The target is a pyridoxamine 5'-phosphate oxidase putative domain-containing protein from Oxalobacteraceae.

Target sequence: MPPAPLIDASHAAFIQGPVGISVAACAHSGMPTLVRAIGCRIAPDSPQVTIFLSAVQSARLLKCVRDNGAVAVVFSEPSTHRTVQLKGSDAVVSTLEKDEWEQVLAHRDAFVRELGPLGFDPAMVRTLLSHPQANVVALRFTPTEAYSQTPGPQAGAPLRADA

Starting minibinder sequence: DREIVRQGIQLLAMEVEKAMPPADDAPTFELTDTVGEDEITIRKDLRGDVTVVLTFPDGRTITVTKAADEAPGGDPAELAIMALEELIELLA

Modelled complex:
């Protein structure tokens, strides 16, 4: 058993917090595609990370995932620019489990509140981040790499300090 | 309506710096996002030029292109931010 998880409790709280989430994937053709995600879940006893997406907005990305399972996910806190990146290659897509819709709504509401002090209108941002429940799917993967991408001297540093 | 689209573009511009691949890692790429009912596409071509297209539900578009030499080192994130900022001005 590895003694330290790739994502510690502090980073797990960060990526499930009021952060902007971007997902990138690439078909074997080599052209990257990126979409906005609308939430993240990590269960306490699992290394698996779940990312919530609009299937409508993400159709091309989801085709890439079906092709090779490779994803990169970036989480960024708007107020601080604190940034975490996760990568994996076993990504699969599924319907939402029970209670995951409530987590999508909770993420939306938390992110709306995070953006208010930055000058964004809460009602407008809520509208931008709202999707029909039927359109939302889960992208699930086990990260194999995790990095801090916060601008500054530690940019690109692994979260798990193995060096 | 128009203000909601502008705020969506501002949110995207704030985040694009962290989402975009570096110029050397992806000779071309395409990012697609939705802002309300509108679609935004950000594309880098082989010359390193970045084009942003906003598409409305009726099919009308607004297009902004930034040439690679308009940003230091042709940084695609910087070019995309410049194009998004011009798009915001065109929506004012």
């Amino acid at each position: 058993m590895p003694p330290a998880p790739l994502i510690d409790a502090s980073h797990a709280a960060f990526i499930q917090g009021p952060v902007g989430i971007s997902v990138a994937a690439c078909a074997h053709s080599g052209m990257p595609t990126l979409v906005r995600a609308i939430g993240c879940r990590i269960a306490p006893d699992s290394p698996q990370v779940t990312i919530f997406l609009s299937a409508v907005q993400s159709a091309r990305l989801l085709k890439c995932v079906r092709d090779n399972g490779a994803v990169a996910v970036v989480f960024s806190e708007p107020s601080t620019h604190r940034t975490v990146q996760l990568k994996g290659s076993d990504a699969v897509v599924s319907t939402l489990e029970k209670d995951e819709w409530e987590q999508v709504l909770a993420h939306r509401d938390a992110f709306v509140r995070e953006l208010g002090p930055l000058g964004f209108d809460p009602a407008m941002v809520r509208t931008l981040l709202s999707h029909p429940q039927a359109n939302v799917v889960a992208l699930r993967f086990t990260p194999t790499e995790a990095y801090s991408q916060t601008p500054g001297p530690q940019a690109g540093a692994p979260l798990r300090a193995d060096a | 309506d128009r203000e909601i689209v502008r705020q969506g573009i501002q949110l995207l511009a704030m985040e694009v710096e962290k989402a975009m691949p570096p110029a050397d890692d992806a000779p071309t790429f395409e990012l697609t996002d939705t802002v309300g009912e509108d679609e935004i596409t950000i594309r880098k071509d082989l010359r390193g030029d970045v084009t942003v297209v906003l598409t409305f539900p009726d099919g009308r578009t607004i297009t902004v292109t930034k040439a690679a030499d308009e940003a230091p080192g042709g940084d695609p994130a910087e070019l995309a931010i410049m194009a998004l900022e011009e798009l915001i001005e065109l929506l004012a």

None of these binders was made or tested; all structures and binding effects are computed predictions.

In the L11W/L12K/T34L candidate, predicted recognition of the target is far poorer than in the starting design, which remains the incumbent. On the binder's first helix, Leu11 sits against target Arg36, Phe111, Leu115 and Phe120, while Leu12 only grazes that arginine. Binder Thr34, on the first strand, hydrogen-bonds to target Gln57. The candidate has no reliable bound position. Tryptophan may crowd the leucine's site, and leucine lacks threonine's hydroxyl, but the effects cannot be separated.

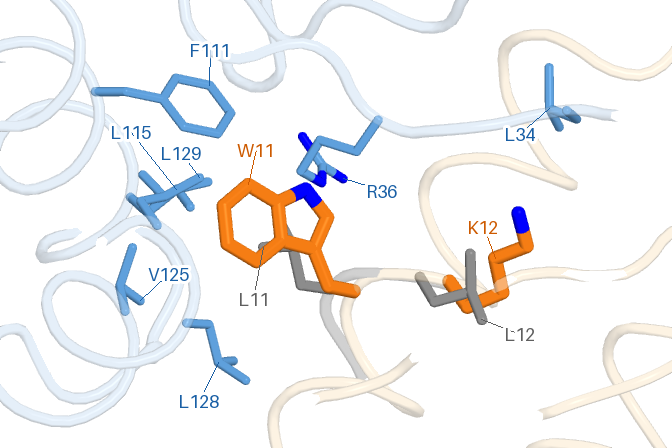
L11W and L12K near target Arg36, Phe111 and Leu115, with old side chains gray, new ones orange and target residues blue. These views use one predicted model apiece and draw its polar contacts as dashes; the description keeps to bonds found in a majority of the models.

Our model estimates that Q7N/Q10F/T32W greatly diminishes binding. Binder Gln7 lies against target Phe120 and Met124 and hydrogen-bonds to the backbone of Asp121. Binder Gln10 also meets that phenylalanine, while Thr32, on the binder's first strand, makes only slight contact. The new complex is too uncertain to interpret, though the shorter asparagine may fail to reach the target backbone.

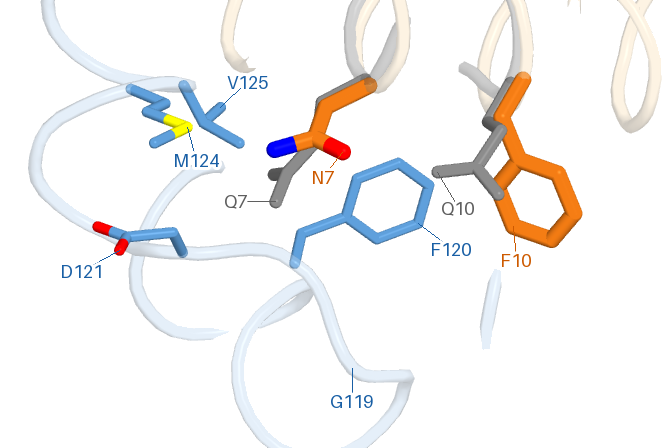
Q7N and Q10F, overlaid on the incumbent's pose, beside target Phe120, Asp121 and Met124.

For G8E, the predicted direction of binding is steeply downward. Gly8, in the binder's first helix, lies just within reach of target Leu128, and its replacement leaves no dependable docking arrangement. This single mutation suggests that a charged side chain is hard to accommodate beside that nonpolar surface.

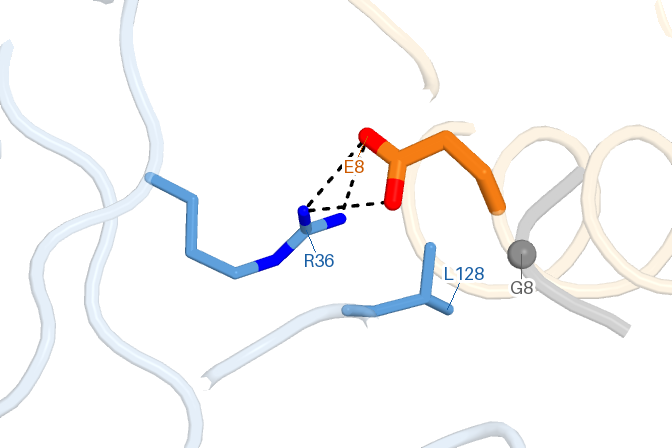
G8E with target Arg36 and Leu128.

Applied to this binder, L11E/E30W/T32L is predicted to be highly detrimental to binding. L11E puts a charge where the binder meets target Phe111, Leu115 and Phe120. On the binder's strand, E30W removes the acid that pairs with target Arg60, and T32L alters a marginal contact. The model cannot place this candidate with confidence, so charge burial and the missing salt bridge are only plausible causes.

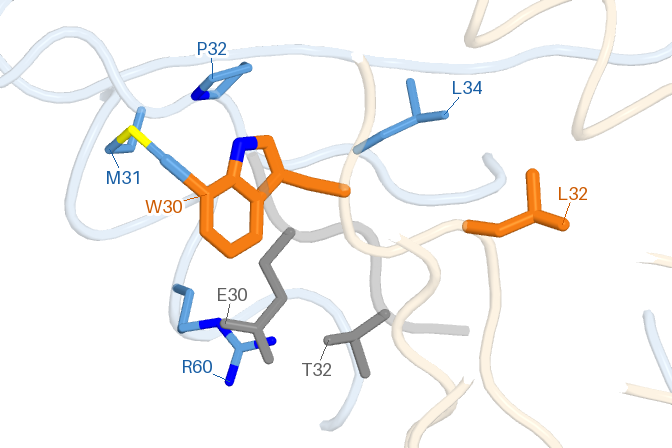
E30W and T32L beside target Met31, Pro32, Leu34 and Arg60.

Against the incumbent, M14L/E15K/G36A loses heavily on predicted affinity. In the binder's helix, Met14 rests on target Pro78 and Phe120, and binder Glu15 forms a salt bridge with target Arg36. The binder's loop residue Gly36 skims target Leu128. No trustworthy complex emerges, but a lysine facing an arginine would be expected to turn attraction into repulsion.

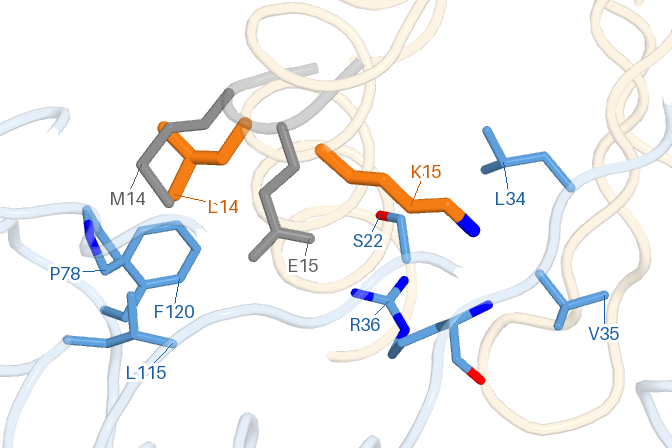
M14L and E15K near target Arg36, Pro78 and Phe120.

With Q7H/M20K/T32I, modelled recognition of the target is much poorer. The binder gives up Gln7, its hydrogen-bonding partner for the backbone of target Asp121. Binder Met20, late in the helix, and Thr32 both brush target Leu34. The new binding geometry is unresolved, and although this loss shares positions 7 and 32 with an earlier one, neither is isolated.

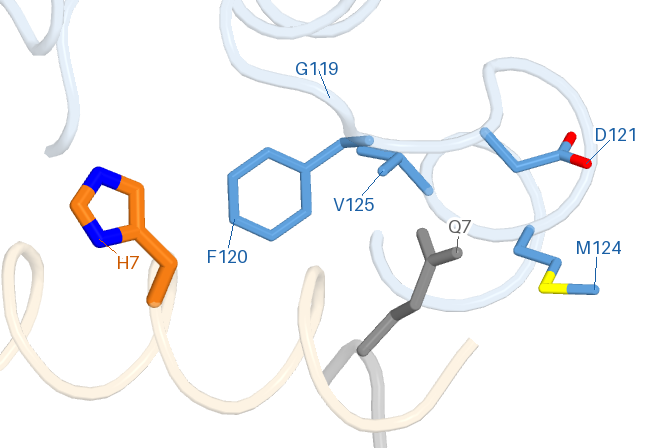
Q7H, overlaid on the incumbent's pose, near target Phe120, Asp121 and Met124.

By our model's estimate, L11D/K18V/V35I sharply weakens binding. Binder Lys18 lies along target Ser76, His81 and Thr83, hydrogen-bonding to the histidine, and binder Val35 touches target Leu128. Valine cannot supply the lysine's hydrogen bond, and aspartate brings charge to the largely hydrophobic site of binder Leu11. The latter echoes L11E, but without a credible bound structure it remains an inference.

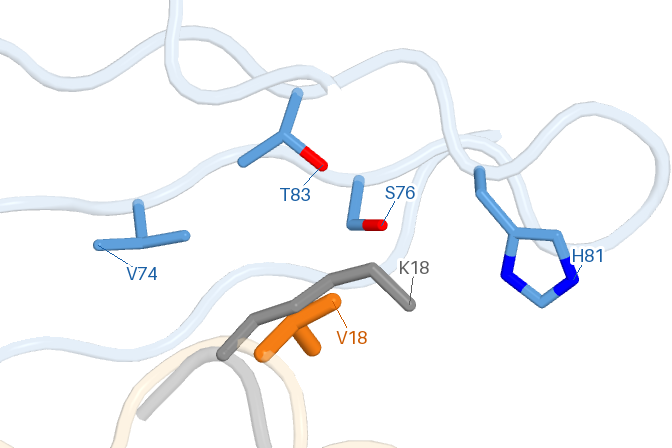
K18V, overlaid on the incumbent's pose, with target Val74, Ser76, His81 and Thr83.

For M14F, predicted binding moves in neither direction, and the starting design stays the incumbent. Binder Phe14 keeps the methionine's contacts with target Pro78 and Phe120 and also reaches Leu118, while binder Gln10 parts from target Phe120. The site appears to have room for a larger hydrophobic group without rewarding it.

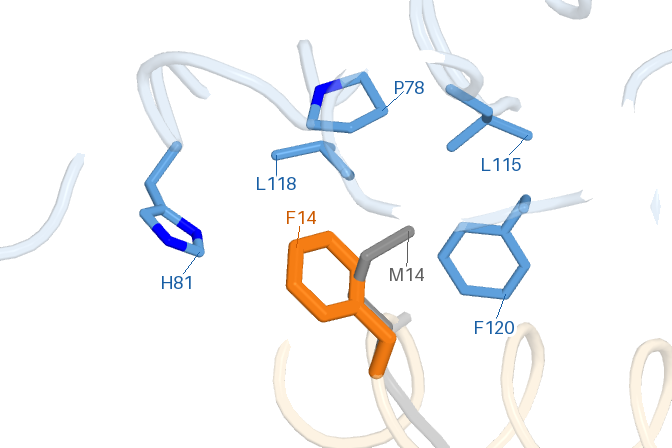
M14F among target Pro78, Leu118 and Phe120.

In this binder, D24R is predicted to be highly beneficial for binding, and the candidate becomes the incumbent. Asp24, in the loop between the binder's first helix and strand, has no lasting target contact, and even Arg24 only grazes target Gln149. The gains lie nearby: binder Pro21 now meets Gln149, and binder Pro22 settles on target Ala24 and Ala72. Meanwhile binder Ile4 and Phe29 lose touch with target Thr127 and Pro32, respectively. The charge reversal may help by seating the loop differently, since the arginine's own contact explains little.

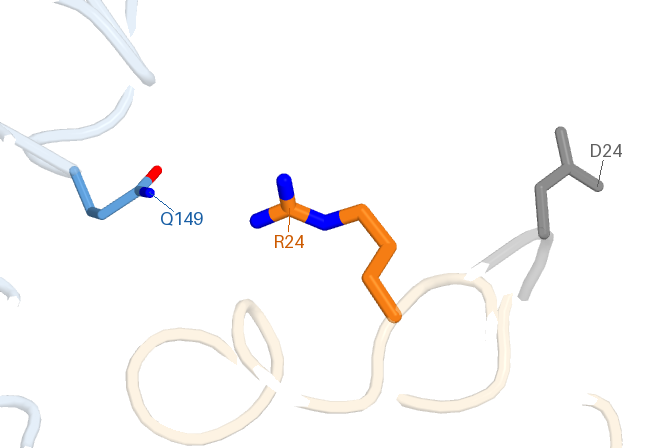
D24R near target Gln149, with the earlier binder overlaid on the candidate's pose.

Q10E/P22A/P76A ties with the incumbent on predicted affinity and is not kept. Binder Glu10 has less contact with target Phe120 than glutamine does, and binder Ala22 only skims the surface around target Ala24 and Ala72 where proline sits snugly. Position 76, in the binder's second helix, has no steady contact either way. Binder Ile4 and Leu11 trade some partners for target Ala123, Thr127 and Met124, which may offset the looser loop.

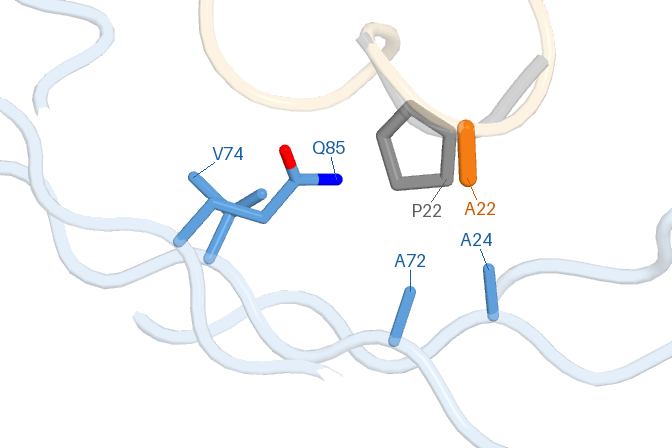
P22A beside target Ala24, Ala72, Val74 and Gln85.

In the K18H/T28S/L31M candidate, predicted recognition is intact but no better, so the incumbent stands. Binder His18 keeps the hydrogen bond to target His81 and adds one to Ser76, while leaving Thr83. Binder Ser28 still touches target Met31, and the methionine at binder position 31 takes over leucine's contact with target Leu34. Each replacement seems to do roughly its predecessor's job.

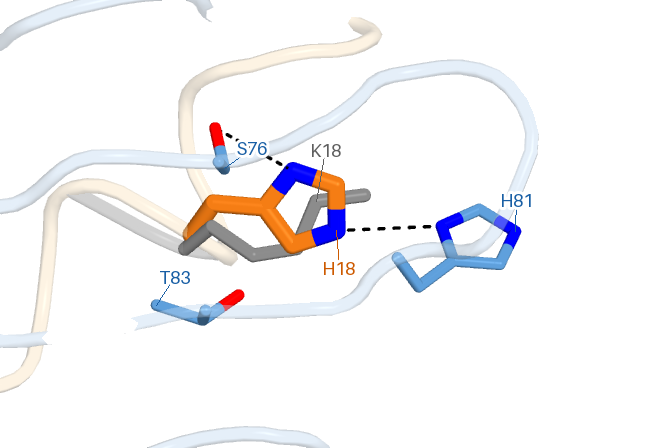
K18H with target Ser76, His81 and Thr83.

Our model estimates that Q10R/K18H/L31Q reduces binding severely. Yet binder Arg10 adds hydrogen bonds to the backbone of target Leu118 and Gly119, and binder His18 still bonds to target His81. Binder Gln31 now sets a polar amide against target Leu34, and binder Pro21 separates from target Gln149. Since K18H is tolerated in the previous candidate, suspicion falls on the other mutations, with the loss of hydrophobic character at binder position 31 a reasonable explanation.

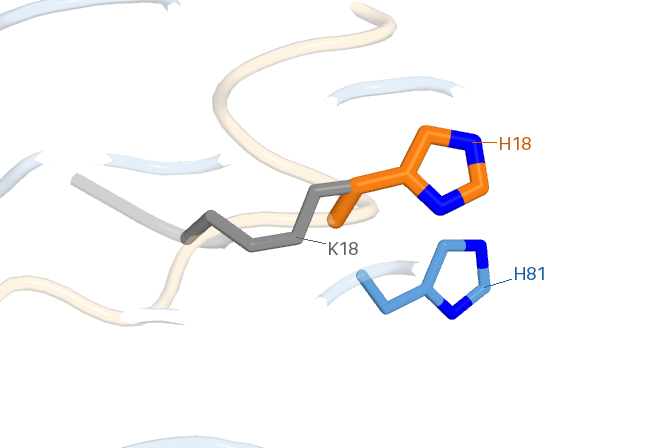
K18H beside target His81, with the earlier binder overlaid on the candidate's pose.

For E3V/K18L/L31V, the computed direction of binding is strongly downward. In the incumbent, Glu3 leans on target Met124, Lys18 hydrogen-bonds to target His81, and Leu31 covers target Leu34. Leucine cannot make the lysine's bond, and the shorter valine may cover Leu34 less well. The candidate's placement is too uncertain to confirm either idea.

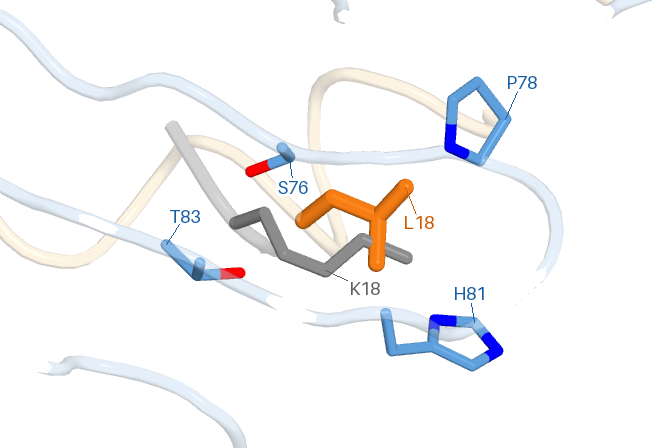
K18L near target Ser76, Pro78, His81 and Thr83.

Applied to the incumbent, A23V/T41V/I42V is predicted to benefit binding, and all three mutations are carried forward alongside D24R. In the binder's loop, Ala23 scarcely reaches target Pro32 and Leu34, whereas Val23 rests against both. Positions 41 and 42, on the binder's second strand, have no stable target contact before or after. The binder's helix contacts also shift: Ile4 exchanges target Leu128 for Ala123 and Thr127, and binder Leu11 replaces Glu3 against target Met124. Fuller hydrophobic contact from Val23 is the most direct explanation, though the strand mutations may contribute through the fold.

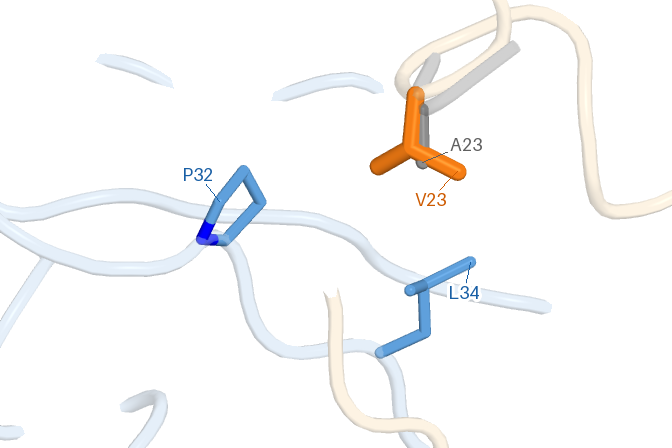
A23V beside target Pro32 and Leu34.

Against this incumbent, Q7F/G8W/K18F loses on predicted affinity. Binder Phe7 spreads over target Phe120, Asp121, Met124, Val125 and Leu128, and binder Trp8 also reaches that leucine. However, the hydrogen bond to the backbone of target Asp121 disappears, and binder Phe18 keeps target Ser76 but loses the bond to His81. The added aromatic surface apparently fails to repay the lost polar contacts or the cost of fitting in so much bulk.

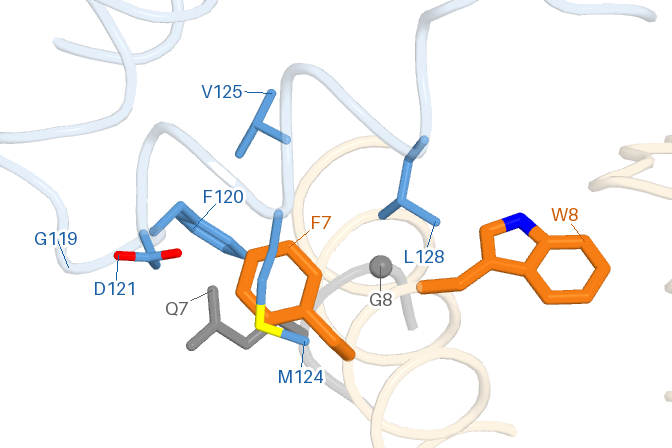
Q7F and G8W near target Phe120, Asp121, Met124 and Leu128.

In the E15R/L31I/D33H candidate, recognition of the target is predicted to be far poorer. Binder Glu15 and Asp33 both form salt bridges with target Arg36, and neither bridge survives. Binder Arg15 hydrogen-bonds to target Ser22 and the backbone of Ile21, but brings its positive charge close to Arg36, which binder His33 hardly contacts. Binder Ile31 still meets target Leu34. As with E15K, unfavorable charge around the target's arginine is a likely cause.

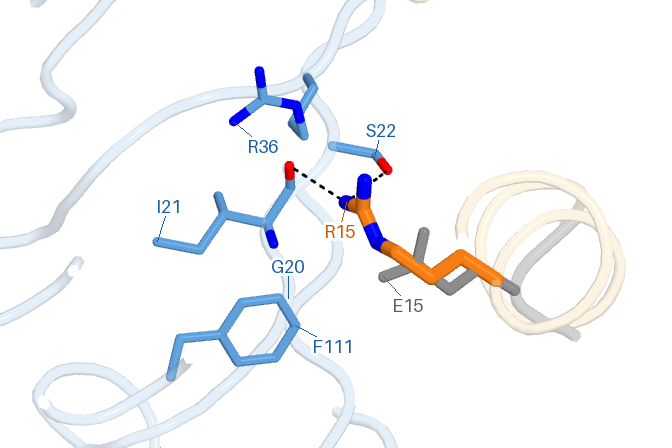
E15R with target Gly20, Ile21, Ser22 and Arg36.

Our model estimates that E15Q/K18I/T32E leaves binding essentially unchanged, so it is not adopted. Binder Gln15 replaces the salt bridge with hydrogen bonds to target Arg36 and the backbone of Ile21. Binder Ile18 gives up target His81 and lies against Gly20, Val74 and Ser76. Binder Glu32 retains a backbone hydrogen bond with target Leu34 and gains a salt bridge to Arg60. These gains may balance the losses, suggesting that neither Glu15 nor Lys18 is indispensable to the binder.

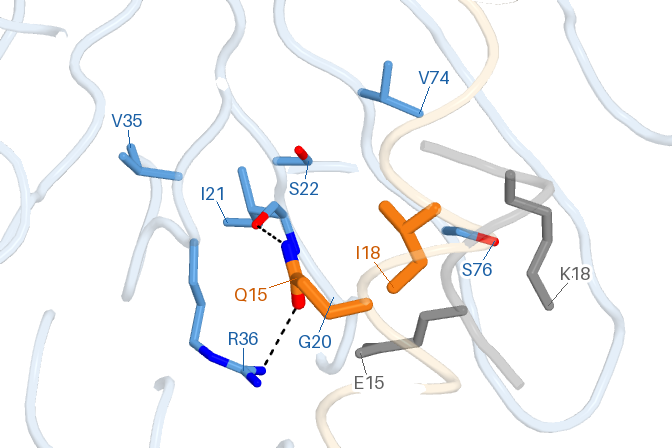
K18I and E15Q near target Ile21, Arg36, Val74 and Ser76.

The best design overall carries A23V/D24R/T41V/I42V. It has a confidently modelled interface and is predicted to bind far better than the starting design.

Final sequence: DREIVRQGIQLLAMEVEKAMPPVRDAPTFELTDTVGEDEIVVRKDLRGDVTVVLTFPDGRTITVTKAADEAPGGDPAELAIMALEELIELLA

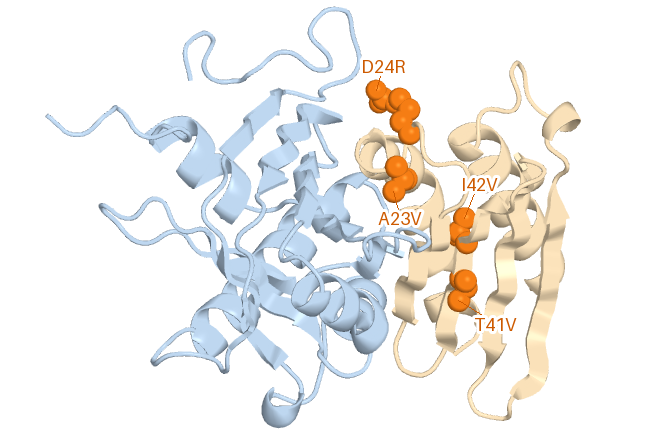
The whole final complex, with the target pale blue, the binder pale orange and the side chains of A23V/D24R/T41V/I42V as orange spheres.

The predictions favor a binder that engages this target with a helix, a loop and a strand. On the helix, hydrophobic Ile4, Leu11 and Met14 cover the target surface formed by Pro78, Leu115, Phe120, Ala123, Met124 and Thr127, with phenylalanine also acceptable at binder position 14. Binder Gln7 adds a hydrogen bond to the target backbone. Target Arg36 is well served by the acids at binder positions 15 and 33, although glutamine at 15 is tolerated in combination, as is histidine or isoleucine in place of Lys18.

In the binder's loop, arginine at 24 is the one individually supported improvement, and valine at 23 appears to suit target Pro32 and Leu34. The strand pairs with the target backbone through binder residues 30 and 32, and fares best with leucine or methionine at 31.

The predictions argue against glutamate at binder position 8. With less certainty, because the mutations come in groups, they also disfavor acids or tryptophan at 11, positive charge at 15, replacement of Gln7, polar or beta-branched residues at 31, and large hydrophobic residues at 32. Extra contacts alone do not ensure better predicted binding, particularly when they come with a poorer match of charge or polarity.